# Substitutions in a nanobody designed against a phosphotransferase IIB component

The target was the cellobiose-specific component IIB of the phosphotransferase system from Lactobacillaceae.

Target sequence: MVEKKNVLLVDAAGMSISLLAKKMDDYAEMNKLPYSVEGAADSVGLDKASKTEPRVILVAPQVRYLVNKYQKAYDNKIPVGLIDMVAYGMMDAGRVLKQVEALDK

Starting nanobody, numbered sequentially: QVQLVESGGGVVQPGRSLRLSCAASGFTLILFYMGWYRQAPGKQRELVAYIRSYDGTTRYADSVKGRFTISRDNSKNTMYLQMNSLKPEDTAVYYCARAVRRDSDWDYWGQGTQVTVSS

Structure prediction before any mutation:
């Protein structure tokens, strides 16, 4: 029985980031990667983080300034990164999951 | 600066009660696990209880189950330990601590508050 590691994606609004999160979730299932991915608008991002206890947080490139917000909230104890701009625009789940894997030590 | 300050310790007779407080500053409780540990003289530090501050899920060491209650007040950024039916074996320095996840190391500790249960 493999426990999933939670990943949180954050953007200014929730629709596009939730779609990417679903595609990543499906990709992880198909490829037997131990990740569960959820998306959230920043307005509820810390609340969502408290509920999911993410191992990695990724922020949409258009709101890169939020990286500091999430880093500070966790005293830099959780890796926070930026979603690759091309991968986000293309909804490239595999590439974004490679970013997650590189941050998940 | 992350800071944890315990208070409420003292000397009490067996069967009496004490309530410990852990005032937290420099972080938001809801994102973290909070716990109480104790260390008796000559013994290793042991977990007493922890609480997941988001939803209040709690866990207790068997030796205190039914007698101790951990709680928090998120509006005051403070955690509590209600200790009822105290026994001499509860004598220890009590520490509050913080962890980002249940499976991670506790990264901040208070200075401790002494609890002594004796006749």

All structures and outcomes were predicted by computation, and binding was never measured.

## Trial 1: Val100→Leu and Ser104→Arg

Together, Val100→Leu and Ser104→Arg in CDR3 were predicted to boost binding greatly over the starting design. Leucine, like valine, rested against target Tyr74, Lys77 and Ile78, while position 104 had no consistent contact before or after. Elsewhere, binder Val2 met target Asp75, and binder Thr28 formed a backbone hydrogen bond with target Ala73, although binder Tyr33 and Arg52 lost hydrogen bonds. The longer leucine may have seated the nanobody differently, but this trial could not separate the substitutions. Both were kept, and this design became the reference, the best so far.

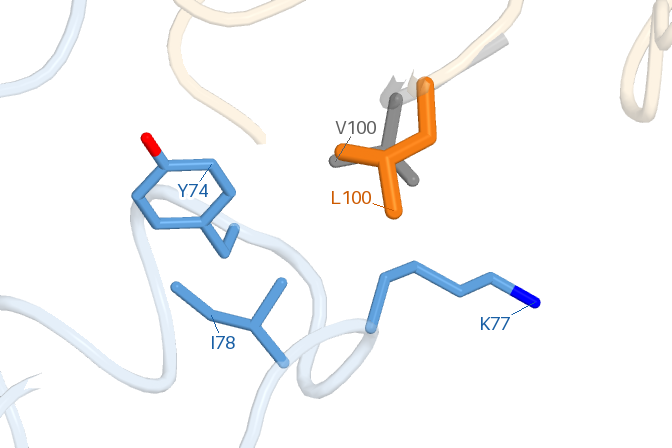
Val100→Leu, with the old side chain in gray, the new one in orange, and target Tyr74, Lys77 and Ile78 in blue. In every panel, a dashed line is a polar contact in that particular model; a bond that most other predictions lack is treated as absent in the text.

## Trial 2: Ile30→Val and Ser53→Asn

Ile30→Val in CDR1 and Ser53→Asn in CDR2 were predicted to be tolerated. Valine still reached target Ser50, but asparagine lost serine's hydrogen bond to target Glu53. Binder Val2 and Thr28 also disengaged, while binder Tyr33 and Arg52 gained hydrogen bonds that perhaps compensated. With no net gain, the reference was unchanged.

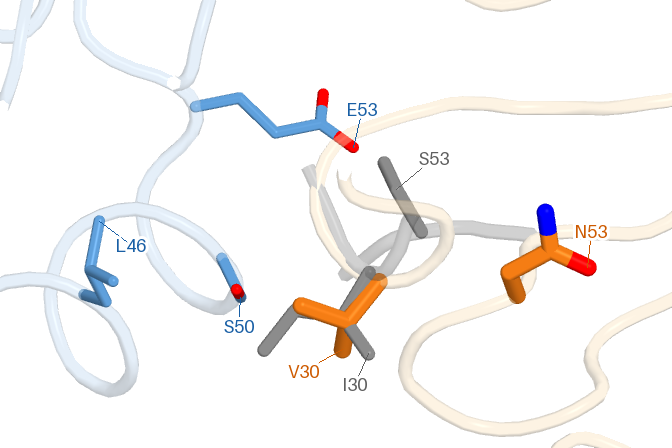
Ile30→Val and Ser53→Asn beside target Leu46, Ser50 and Glu53.

## Trial 3: Tyr54→Glu and Leu100→Trp

With Tyr54→Glu in CDR2 and Leu100→Trp in CDR3, the modelled interaction got weaker. Tyrosine had lain against target Lys51 and Glu53. Glutamate touched only Glu53, bringing two negative charges together. Tryptophan retained leucine's partners. Charge repulsion was a plausible cause, though the bulk of tryptophan could also have contributed. Neither substitution was kept.

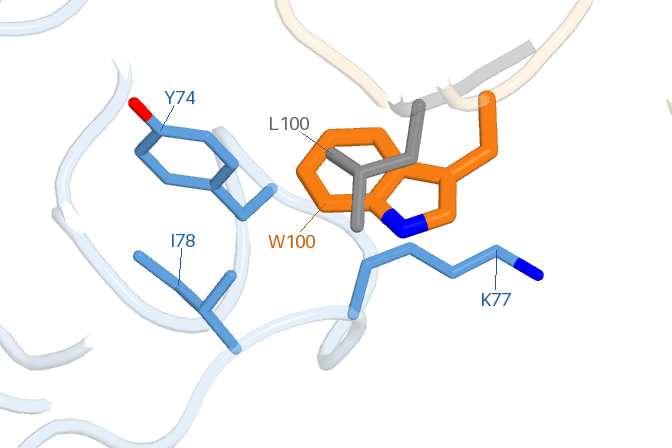
Leu100→Trp beside target Tyr74, Lys77 and Ile78.

## Trial 4: Arg101→Val

Arg101→Val in CDR3 was predicted to be severely damaging. The binder's arginine had leaned against target Arg55 despite their shared positive charge. Valine removed that apparent repulsion, yet the nanobody could no longer be placed reliably on the target. Arginine's packing may have outweighed its electrostatic cost, and it stayed in the reference.

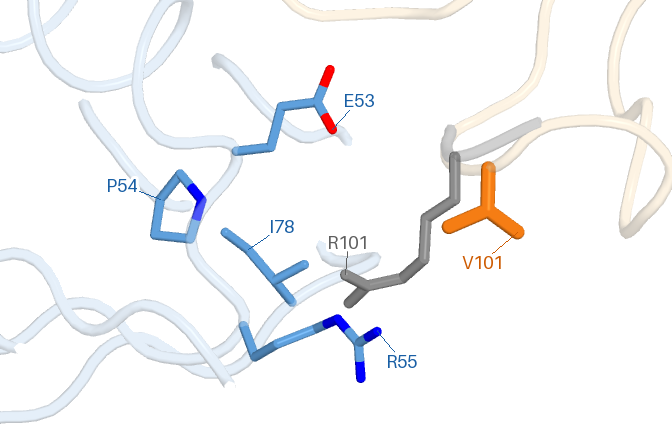
Arg101→Val with target Glu53, Pro54, Arg55 and Ile78.

## Trial 5: Arg101→Lys

Arg101→Lys was predicted to diminish binding sharply. Lysine preserved the charge and much of the length of the side chain that had met target Arg55, but gave no dependable binding geometry. This suggested a need for arginine's flat guanidinium group, which can stack on another arginine and donate hydrogen bonds in several directions. Lysine was discarded.

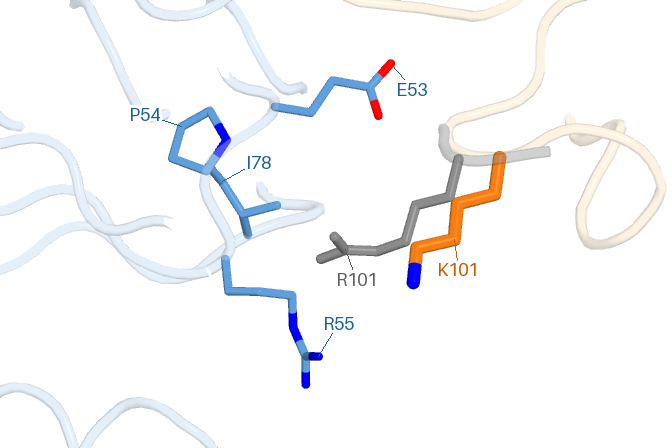
Arg101→Lys with target Glu53, Pro54, Arg55 and Ile78.

## Trial 6: Tyr54→Ser and Asp107→Glu

Combining Tyr54→Ser in CDR2 with Asp107→Glu in CDR3 weakened the modelled interaction. Serine exchanged tyrosine's packing against target Lys51 and Glu53 for contact with target Ser50, including a hydrogen bond to its backbone. Glutamate preserved aspartate's salt bridge to target Lys77. Binder Tyr33 and Arg52 gained polar contacts as binder Val2 and Thr28 lost their partners. The smaller side chain at 54 may have shifted the interface, but its effect was not isolated. The pair was dropped.

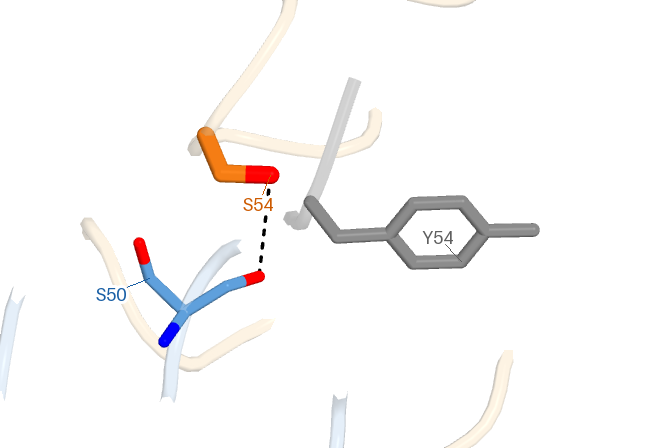
Tyr54→Ser near target Ser50, with the old binder superimposed on the new pose.

## Trial 7: Leu31→Phe

Leu31→Phe in CDR1 was predicted to be highly damaging. Leucine had nestled among target Ala49, Ser50, Ala73 and Tyr74, bridging two helices. Phenylalanine kept the latter pair and reached target Leu46, but lost Ala49 and Ser50. Binder Val2, Phe32 and Tyr54 also gave up contacts, though Tyr54 gained one with target Ser50. The rigid ring probably fitted between the helices less well than a branched aliphatic chain. Leucine was retained.

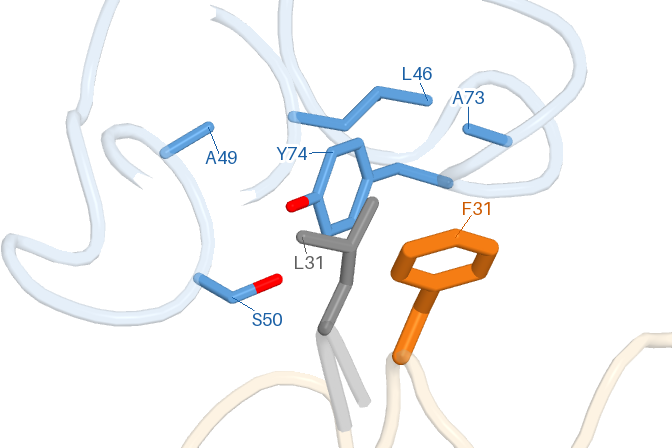
Leu31→Phe among target Leu46, Ala49, Ser50, Ala73 and Tyr74.

## Trial 8: Gly26→Ser and Phe32→Ser

The CDR1 substitutions Gly26→Ser and Phe32→Ser made the modelled interaction much weaker. Glycine had only grazed target Lys72 and Asp75, whereas phenylalanine had pressed against target Tyr74 and Lys77. No convincing complex emerged for the variant. Losing the aromatic surface was a likely cause, although replacing a flexible glycine could also have disturbed the loop. The reference stood.

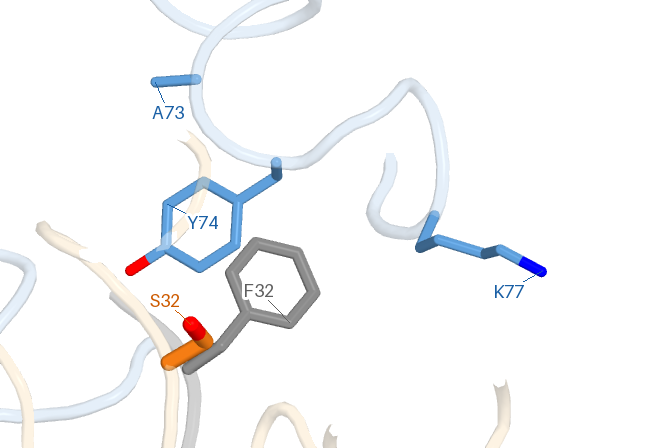
Phe32→Ser with target Ala73, Tyr74 and Lys77.

## Trial 9: Thr28→Gly

Thr28→Gly in CDR1 was predicted to diminish binding greatly. The backbone hydrogen bond to target Ala73 survived, but threonine's packing against that residue disappeared. Binder Phe32 also lost target Lys77, and binder Leu100 lost target Ile78. The side chain appeared to matter in its own right, both for contact and perhaps for restraining the loop. Threonine was kept.

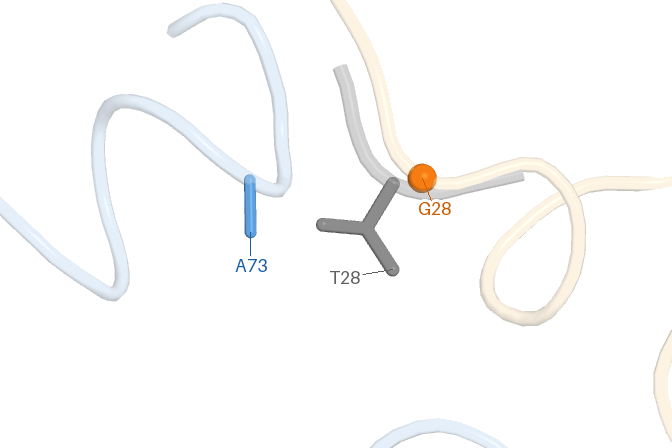
Thr28→Gly beside target Ala73.

## Trial 10: Thr28→Val and Leu100→Asn

Thr28→Val with Leu100→Asn was predicted to be strongly damaging. Valine, similar in shape to threonine, preserved both the packing and the backbone bond with target Ala73. Asparagine lost target Tyr74 and Ile78 and merely brushed Lys77, while binder Arg102 approached the like charge of target Arg55. These changes pointed to a polar amide being ill suited to leucine's largely nonpolar site, though it was not tested alone. Neither substitution was adopted.

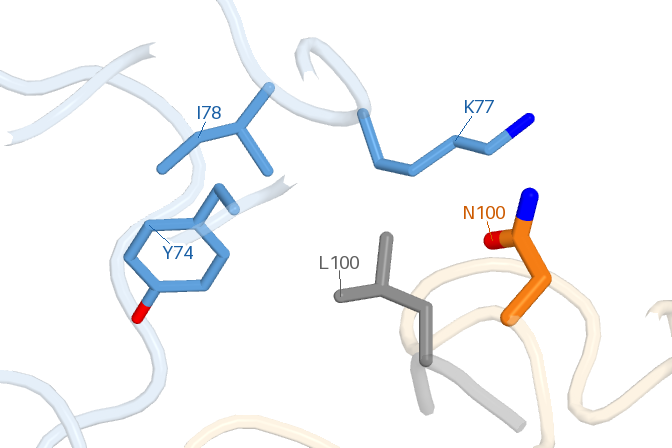
Leu100→Asn with target Tyr74, Lys77 and Ile78.

## Trial 11: Gly26→Gln and Tyr33→Lys

Gly26→Gln and Tyr33→Lys, both in CDR1, left the modelled interaction essentially unchanged. Glutamine, like glycine, only skimmed target Lys72. Tyrosine had scarcely reached target Glu53, and lysine found no lasting partner, while binder Arg101 gained contact with Glu53. Both substituted positions seemed peripheral, which made Phe32→Ser the likelier cause of the loss in trial 8. The reference remained as it was.

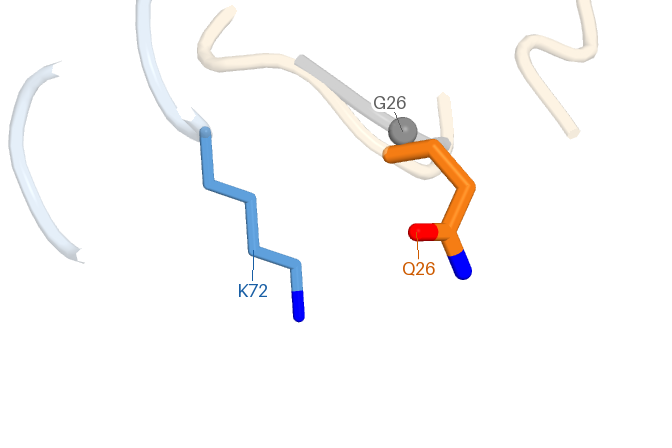
Gly26→Gln near target Lys72.

## Trial 12: Gly26→Arg and Leu100→Thr

Predicted binding fell steeply with Gly26→Arg and Leu100→Thr. The variant's placement was too uncertain to assign contacts. Short, polar threonine may have been unable to replace leucine against target Tyr74, Lys77 and Ile78, although an arginine introduced near target Lys72 could have shared the blame. Both were set aside.

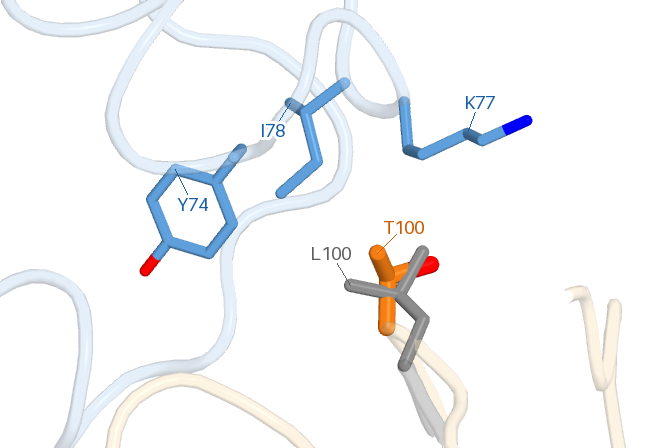
Leu100→Thr with target Tyr74, Lys77 and Ile78.

## Trial 13: Arg101→Tyr

Arg101→Tyr was predicted to be very damaging. As with valine and lysine, replacing the side chain beside target Arg55 left no trustworthy arrangement of the complex. Neither a flat ring nor a positive charge had sufficed, suggesting that the position needed arginine's combination of reach, planarity and hydrogen bonding. Arginine again stayed.

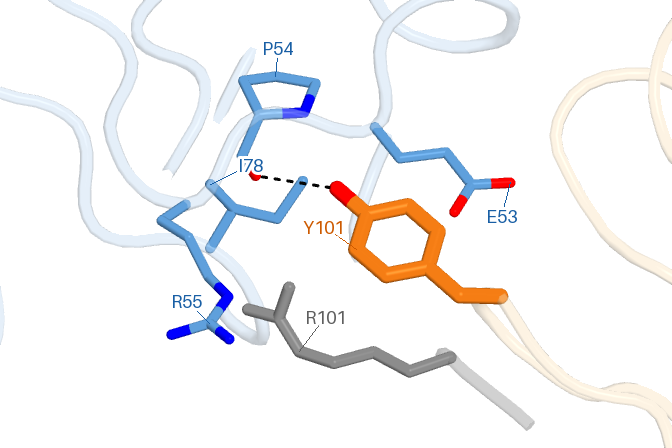
Arg101→Tyr with target Glu53, Pro54, Arg55 and Ile78.

## Trial 14: Leu31→Tyr

After Leu31→Tyr, the modelled interaction got far weaker. Like phenylalanine, tyrosine touched target Leu46, Ala73 and Tyr74 but gave up Ala49 and Ser50. Binder Val2 and Thr28 lost their contacts, and new hydrogen bonds from binder Tyr33 and Arg52 did not make up the difference. The agreement between the two aromatic residues suggested a mismatch of size or shape. The reference kept leucine.

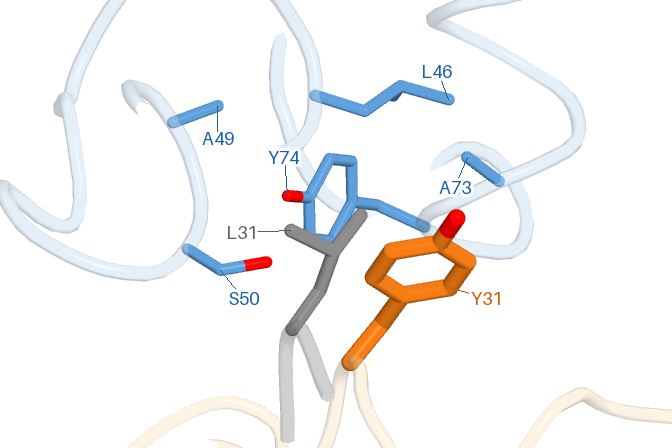
Leu31→Tyr among target Leu46, Ala49, Ser50, Ala73 and Tyr74.

## Trial 15: Tyr54→Lys

Tyr54→Lys in CDR2 was predicted to be advantageous. Lysine maintained the packing against target Lys51 and Glu53, and its backbone formed hydrogen bonds to target Glu53 and to the backbone of target Ser50. Binder Arg101 now lay against Glu53, its charge no longer close to target Arg55, although binder Leu100 lost target Ile78. A long, flexible, positive side chain probably suited the neighbourhood of Glu53, even though no salt bridge appeared there. This design became the reference.

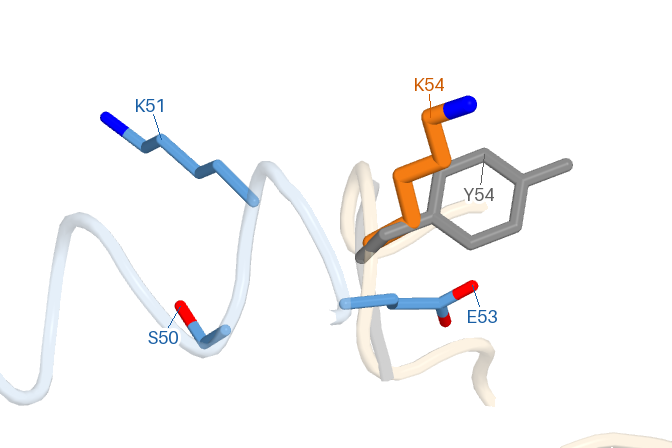
Tyr54→Lys beside target Ser50, Lys51 and Glu53.

## Trial 16: Leu100→Val

Leu100→Val, which restored the starting residue, was predicted to diminish binding greatly relative to the new reference. Valine held on to target Lys77 but lost Tyr74. The contacts that binder Val2 and Thr28 had gained in trial 1 vanished, while binder Tyr33 and Arg52 engaged target Glu53. By isolating position 100, this trial suggested that leucine's extra reach had supplied much of that early gain. Leucine was retained.

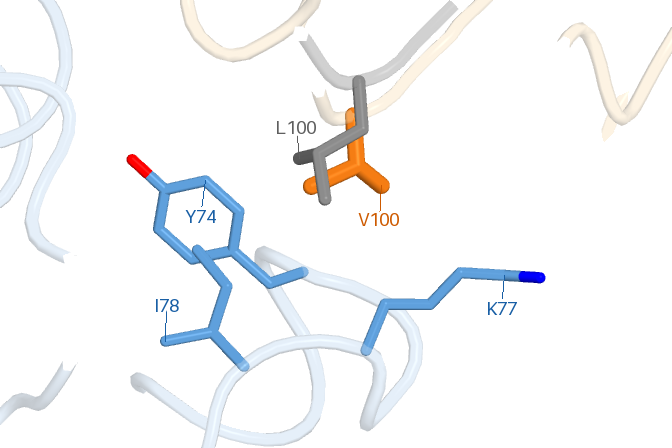
Leu100→Val with target Tyr74, Lys77 and Ile78.

## The final design: Tyr54→Lys, Val100→Leu and Ser104→Arg

The best design overall came from trial 15. It was predicted to bind far better than the starting nanobody, and its interface was modelled with moderate confidence.

Final sequence: QVQLVESGGGVVQPGRSLRLSCAASGFTLILFYMGWYRQAPGKQRELVAYIRSKDGTTRYADSVKGRFTISRDNSKNTMYLQMNSLKPEDTAVYYCARALRRDRDWDYWGQGTQVTVSS

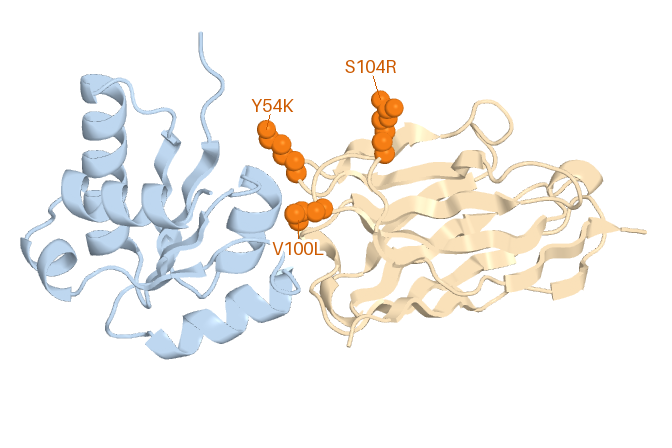
The whole final complex, with the target in pale blue, the binder in pale orange, and the side chains that differ from the start as orange spheres.

The predictions favored a nonpolar core around target Tyr74. Binder position 31 did best with leucine between the target helices, and position 100 with leucine against target Tyr74 and Lys77. Binder Phe32 probably supported this core, and position 28 appeared to need a side chain, such as threonine, against target Ala73.

Around the core, the predictions favored binder Lys54 and Arg101 beside target Glu53, with that arginine also hydrogen bonding to the backbone of target Pro54. Salt bridges joined binder Arg98 to target Asp75 and binder Asp107 to target Lys77, but their importance was not tested separately, nor was that of binder Arg104. Binder positions 26, 30, 33 and 53 accepted some variation.

The clearest choices to avoid in the binder were aromatic rings at 31, glycine at 28, valine at 100 and any of the replacements tried for Arg101. Paired substitutions argued less directly against polar residues or tryptophan at 100, serine at 32, and glutamate or serine at 54.